# Editing a minibinder for a nucleotidyltransferase domain protein

The target is a polymerase beta nucleotidyltransferase domain-containing protein, or possibly one domain of it. Its site spans helices, a strand and loops, mixing hydrophobic patches with charged side chains.

Target sequence: MNTTKHSLKLSQKEAVVKKISSYLHGECDEITAAYLFGSFVTEDSFADIDLGIITNVEPESSLNYELNLESKLERVIKYPMDIRIINRAPLSFCQSVIRNGRIVVDRDPNMRADFEGLILKKYFDFAPFHRRYLQEVINAPI

Starting minibinder, 94 residues: MFEELKQAIEDYAESTGLDLKDLREEGSKVIAIFEDGNIKLTLKYDEKKDKKGPDFEFEASGPIDEDVLDTYAYNAFQKIKFYVKRRRRRRRRQ

Co-folded model of the target and the binder:
């Protein structure tokens, strides 16, 4: 668990966003879309920077891919990152990222629009039951 | 990765209170089995040599929807990753 909170001015946050976007565009051709989300985007303070990514082919080693990319980006931006591949992530998680996230990579806008459309349609059909049940069954504090 | 992952699986079980029934290595795999009431969870990490398919699988069975089970597995994966990262930060970094 990361209990250290950071607070940045808007201009400082935008500089961090630019560094993330530039790194992803320059070093990560396999990433076709990326969203910043979580408290870094929605709140004044944050413990880490959440990034959801869509890749053109899911990596063979998803755990290692996420950990390695986090390490590389953390060295560039000097804040903790939490990077999650969302190609096949659960519906409720994907909806949260789409609704609250900020796009920082969009190499294939048609693919992204199709992805977002499908997620939103499915989510509104089933969301209240799934979200409540998930929180009751698998919710645990960190 | 094997030792870090096994330790992170134990951290996950401790933090959630899940009943960790089995944690073992089988060749290139780490296998963990949890029980949570009527739900049985089997987690497999496989450092595959041919580099095809996902390295981390979490399967669950129980009297709940598949989407709920998939979310549970995804969250377990992410929490276990968090514990791997936390253990790496606490070792000599720094």

All structures and binding effects here are computed, and only experiments could confirm them. Every edit is in the binder, and each mutant is made from and compared with the working design, the best so far.

## Mutant 1

After D50→H, I64→L and F77→L, does binding go down?

Prediction: Yes, it goes down. Loop residues D50 and I64 have no stable contacts, while F77 in helix 2 rests against target S62, L63 and E66. Losing that ring may matter, but the edits come together and the mutant cannot be placed reliably.

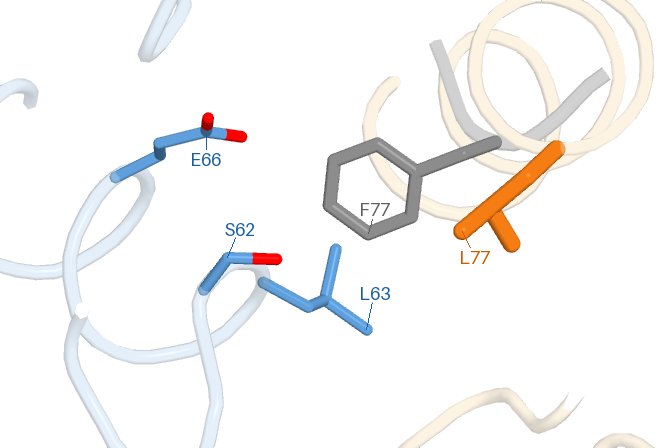
F77→L beside target S62, L63 and E66, with the old side chain gray, the new one orange and target residues blue. Each close-up shows one of several predicted models, with close polar atoms joined by dashes; the text goes by what most predictions agree on, which may be fewer bonds.

## Mutant 2

How does K81→N look for binding?

Prediction: Poor; binding deteriorates. K81 in helix 2 lies against target L63 and L67, forms salt bridges with E66, E70 and D82, and hydrogen-bonds to the I83 backbone. Asparagine probably lacks the reach and charge for this acidic pocket, and no dependable complex emerges.

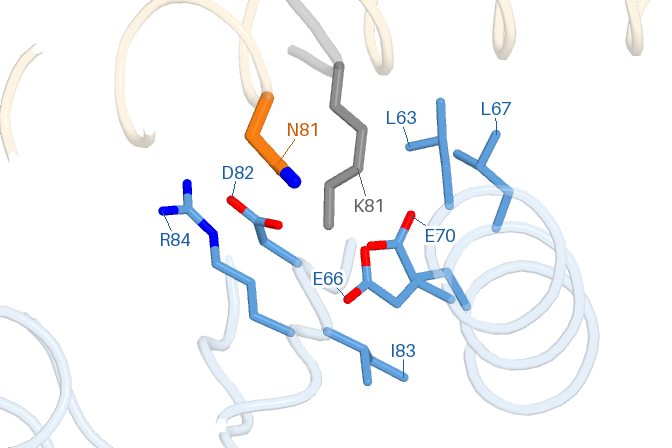
K81→N among target E66, E70, D82 and I83.

## Mutant 3

Is binding lower or higher after M1→K and K81→R?

Prediction: Lower, with no trustworthy pose. Arginine keeps the charge, but its broad tip may fit the pocket poorly. Replacing the binder's M1, which touches target L63, could also be responsible.

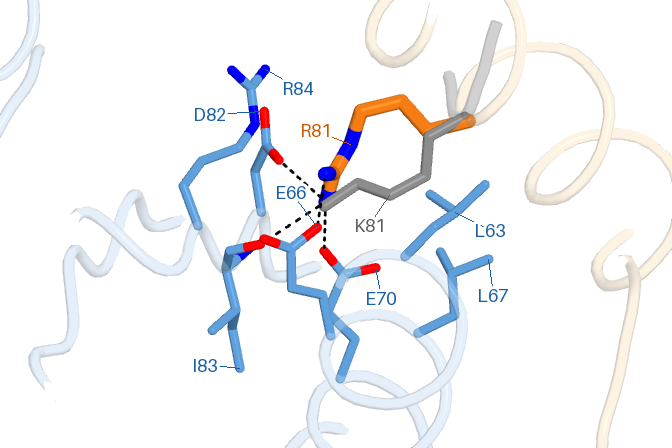
K81→R among target E66, E70 and D82.

## Mutant 4

Is binding better after Y74→R, N75→P and F82→I, or not?

Prediction: No, it is worse, and the placement is uncertain. Beforehand, Y74 covers target A89, P90 and F93, N75 grazes target I138, and F82 meets target M1 and I142. Proline may disrupt helix 2, which carries all three, and arginine may suit the hydrophobic patch poorly.

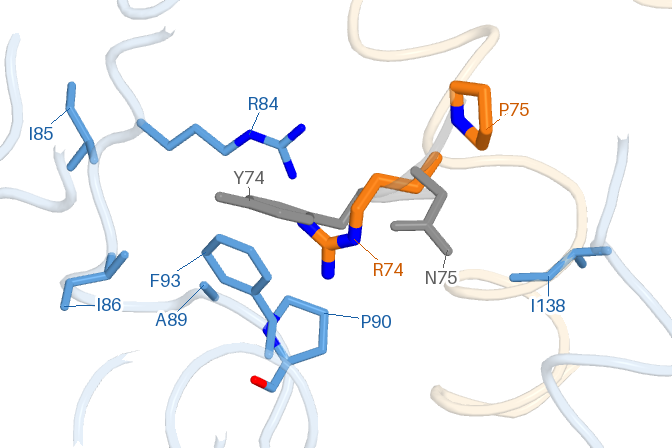
Y74→R and N75→P, laid onto the earlier pose, near target A89, P90, F93 and I138.

## Mutant 5

After D70→H, Y72→R and Y74→F, does binding go down?

Prediction: No, it goes up instead. Unlike D70, H70 engages the target, bonding to its R88 backbone and leaning on P90. Position 72 trades a glancing contact with target V137 for packing against I142. F74 keeps the hydrophobic patch and adds packing and a backbone hydrogen bond with target R84. These helix 2 edits share the credit and enter the working design.

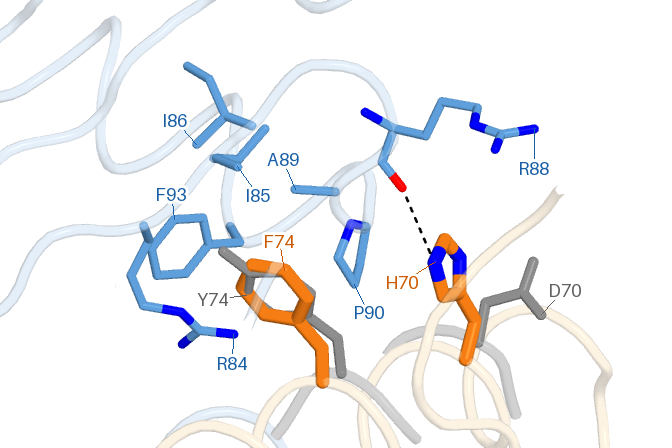
Y74→F and D70→H beside target R84, R88, P90 and F93.

## Mutant 6

How does F82→Q look for binding?

Prediction: Promising; binding improves, and the edit is kept. By now F82 only brushes target N2, whereas Q82 lightly meets target E70 and D82, plausibly good company for a polar amide. Elsewhere, binder D55 gains a hydrogen bond to target S62, and binder R86 settles against target M1.

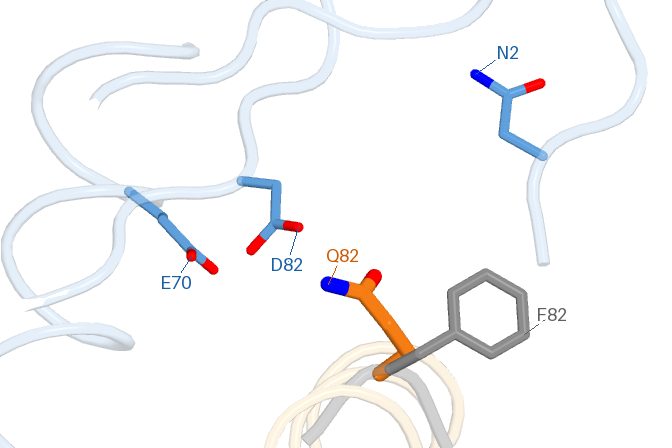
F82→Q with target N2, E70 and D82.

## Mutant 7

Is binding lower or higher after D50→K?

Prediction: Neither; essentially the same. This loop position goes from no lasting contact to grazing target E60, apparently too little for the opposite charges to help. D50 stays.

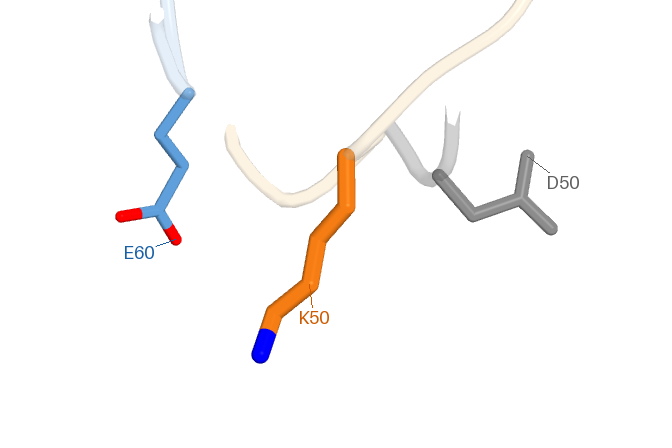
D50→K near target E60.

## Mutant 8

Is binding better after F77→E and R88→F, or not?

Prediction: No, it is far worse. E77 loses the ring's contacts with target S62 and L63, and the binder shifts, pulling its Y45 off target S61 and L63. F88, further along helix 2, gains packing against target L67. A carboxylate beside target L63 and E66 is the likelier problem, though neither edit is tested alone.

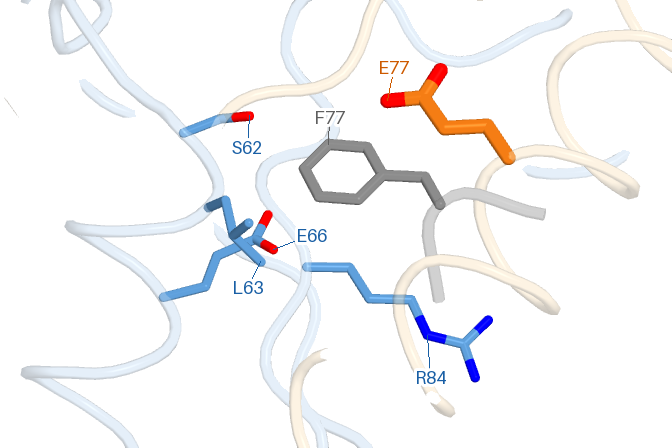
F77→E near target S62, L63, E66 and R84.

## Mutant 9

After F74→Y, K81→N and R88→Q, does binding go down?

Prediction: Yes, sharply, and no reliable pose remains. F74→Y restores a hydroxyl at the hydrophobic patch, and R88→Q replaces a residue that only skims target L67 and N68. K81→N, already harmful alone, is the main suspect.

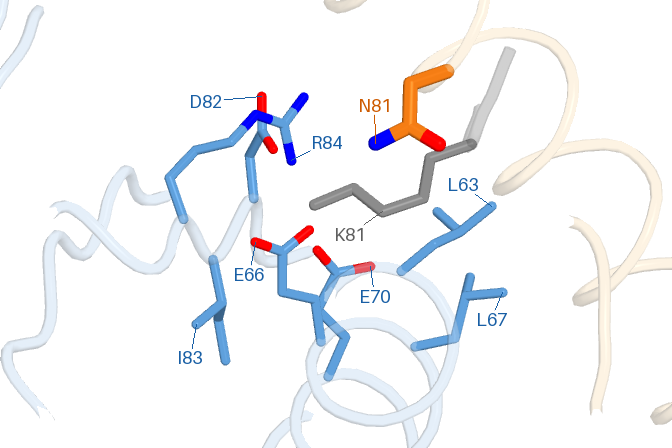
K81→N with target E66, E70, D82 and R84.

## Mutant 10

How does R72→K look for binding?

Prediction: Unremarkable, with binding about unchanged. Lysine keeps the charge and the contact with target I142, adding a bond to that backbone and packing against V137. Binder Y45 loses its bond to target S61, perhaps offsetting this. R72 stays.

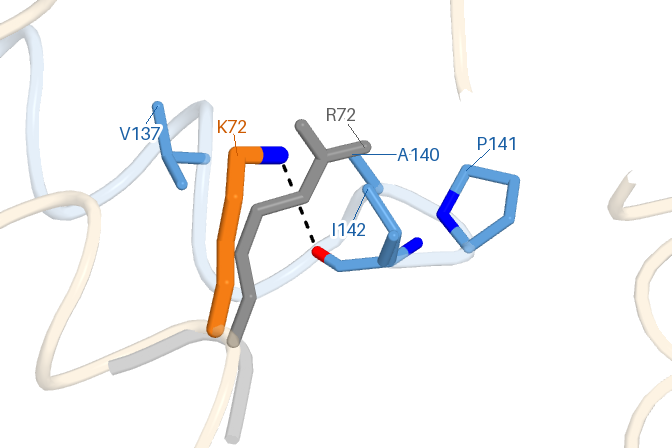
R72→K beside target V137 and I142.

## Mutant 11

Is binding lower or higher after G53→D?

Prediction: Higher. The loop glycine hardly reaches target R88, but aspartate nestles against target S61 and S62, bonding to S61 and the backbones of S62 and L63. It probably caps the start of that helix, where free backbone NH groups welcome a carboxylate. The binder shifts, its Y45 leaving target S61 and L63 and its D67 bonding to the target's L91 backbone. D53 is carried forward.

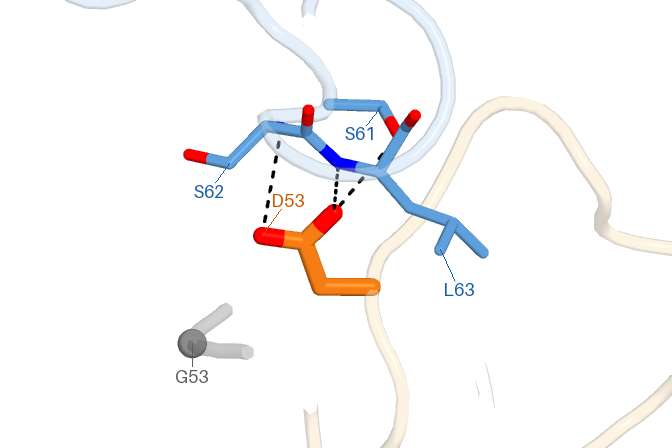
G53→D at target S61, S62 and L63, with the old binder laid onto the new pose.

## Mutant 12

Is binding better after D50→K, K51→G and F58→I, or not?

Prediction: No, it is worse. Position 51 loses a backbone hydrogen bond with target S61, and position 50 its faint contacts with target S61 and N64. Position 58, in strand 4, has no steady partner either way. Glycine may loosen the loop carrying D53.

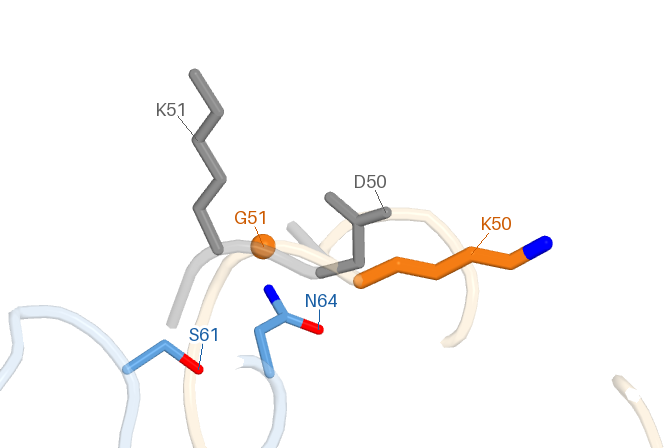
K51→G and D50→K near target S61 and N64.

## Mutant 13

After R86→E, does binding go down?

Prediction: Yes, it goes down. R86 in helix 2 now has no stable contact, and glutamate merely brushes target M1. The harm may be indirect, since the binder shifts and its D53 loses bonds to target S61 and S62.

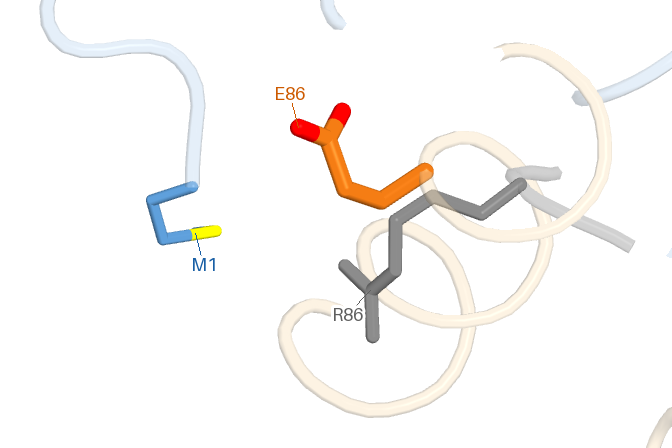
R86→E near target M1.

## Mutant 14

How does T16→F look for binding?

Prediction: Poor; binding weakens. Neither side chain at this helix 1 position steadily touches the target, so direct contacts do not explain it. The binder does move, and its D53 loses bonds to target S61, S62 and L63, a possible cause.

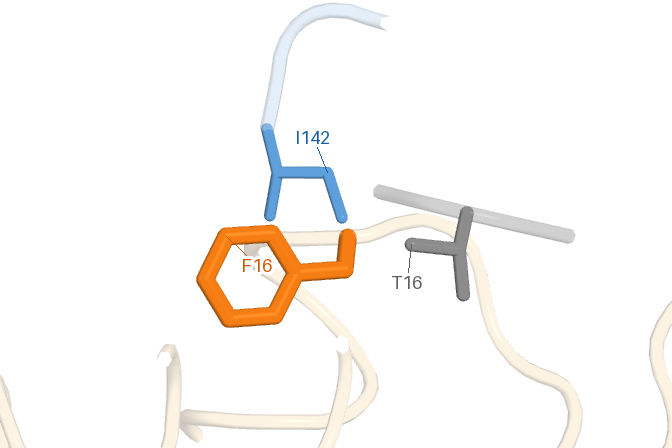
T16→F and target I142, with the old binder laid onto the new pose.

## Mutant 15

Is binding lower or higher after K81→W?

Prediction: Much lower. Tryptophan lies against target S62, L63, E66 and R84 and bonds to E66, but lysine's salt bridges and backbone bond vanish. The binder shifts, parting its D67 from target L91. Bulk apparently cannot replace charge here.

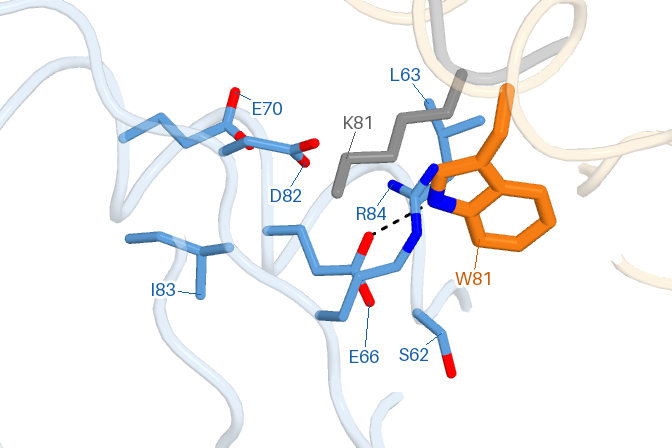
K81→W among target L63, E66, E70, D82 and R84.

## Mutant 16

Is binding better after K81→Y, or not?

Prediction: No, it is worse. Tyrosine also bonds to target E66 and rests against L63 and R84, but forms no salt bridges. The pose changes, and binder D67 and H70 lose their bonds to the target backbone. Again, the pocket seems to prefer a slender cation.

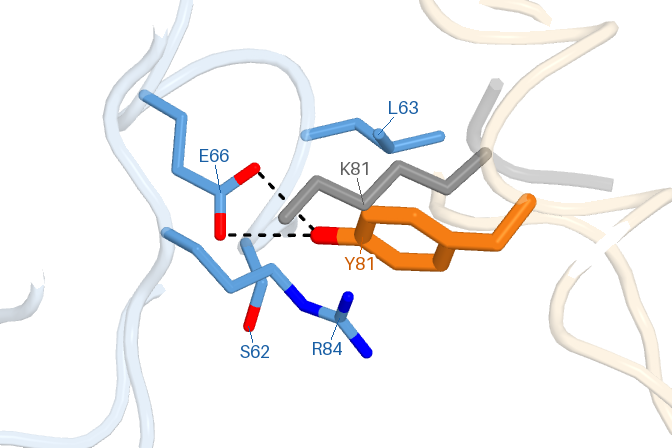
K81→Y near target L63, E66 and R84, with the old binder laid onto the new pose.

## Mutant 17

After D67→E and R91→K, does binding go down?

Prediction: No, it goes up, and both helix 2 edits are kept. E67 retains the bond to the target's L91 backbone, and its longer chain adds packing against target L91, F126 and L134. Binder S15 also engages target P141. Binder position 91 has no steady contact before or after, so E67 is the likelier contributor, though it is not tested alone.

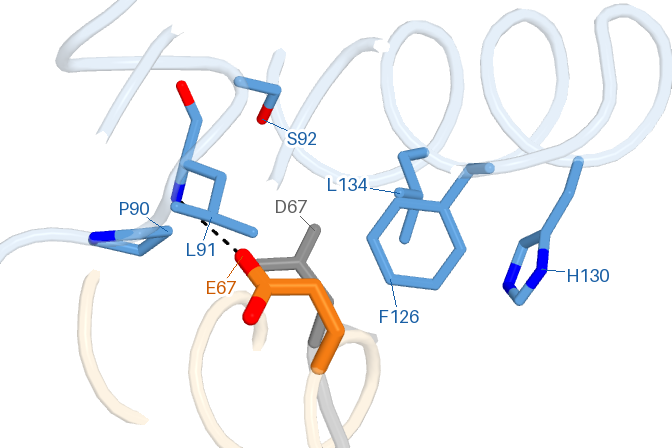
D67→E beside target L91, F126 and L134.

## Which design comes out best?

Mutant 17 is predicted to bind far better than the start, with a confidently modelled interface. It carries G53→D, D67→E, D70→H, Y72→R, Y74→F, F82→Q and R91→K.

Final sequence: MFEELKQAIEDYAESTGLDLKDLREEGSKVIAIFEDGNIKLTLKYDEKKDKKDPDFEFEASGPIDEEVLHTRAFNAFQKIKQYVKRRRRRKRRQ

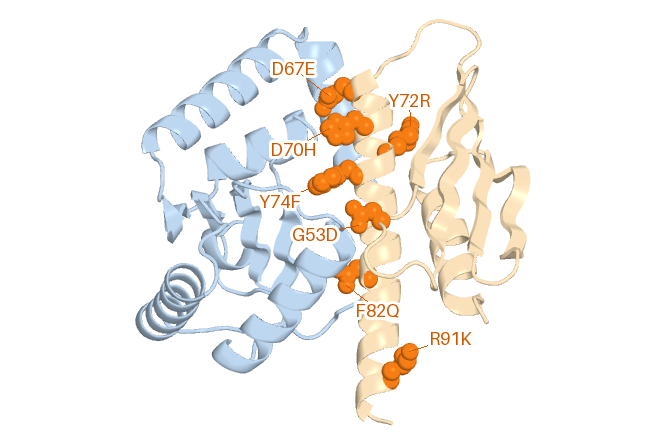
The final complex, target pale blue and binder pale orange, with side chains that differ from the start as orange spheres.

## What does this target want from a binder?

The predictions favor an interface carried by helix 2, with lysine at 81 in the acidic pocket of target E66, E70 and D82, and polar glutamine beside it at 82. They also favor a loop aspartate at 53 against target S61 to L63. On the less direct evidence of combined edits, they prefer phenylalanine at 74 and 77 for hydrophobic packing, and glutamate at 67 and histidine at 70 to pair packing with bonds to the target backbone.

The predictions argue against neutral replacements at 81, and probably against an acid at 77 or proline within helix 2. Positions with little contact also need care, since T16→F and R86→E both disturb the modelled bonds of D53 and weaken predicted binding.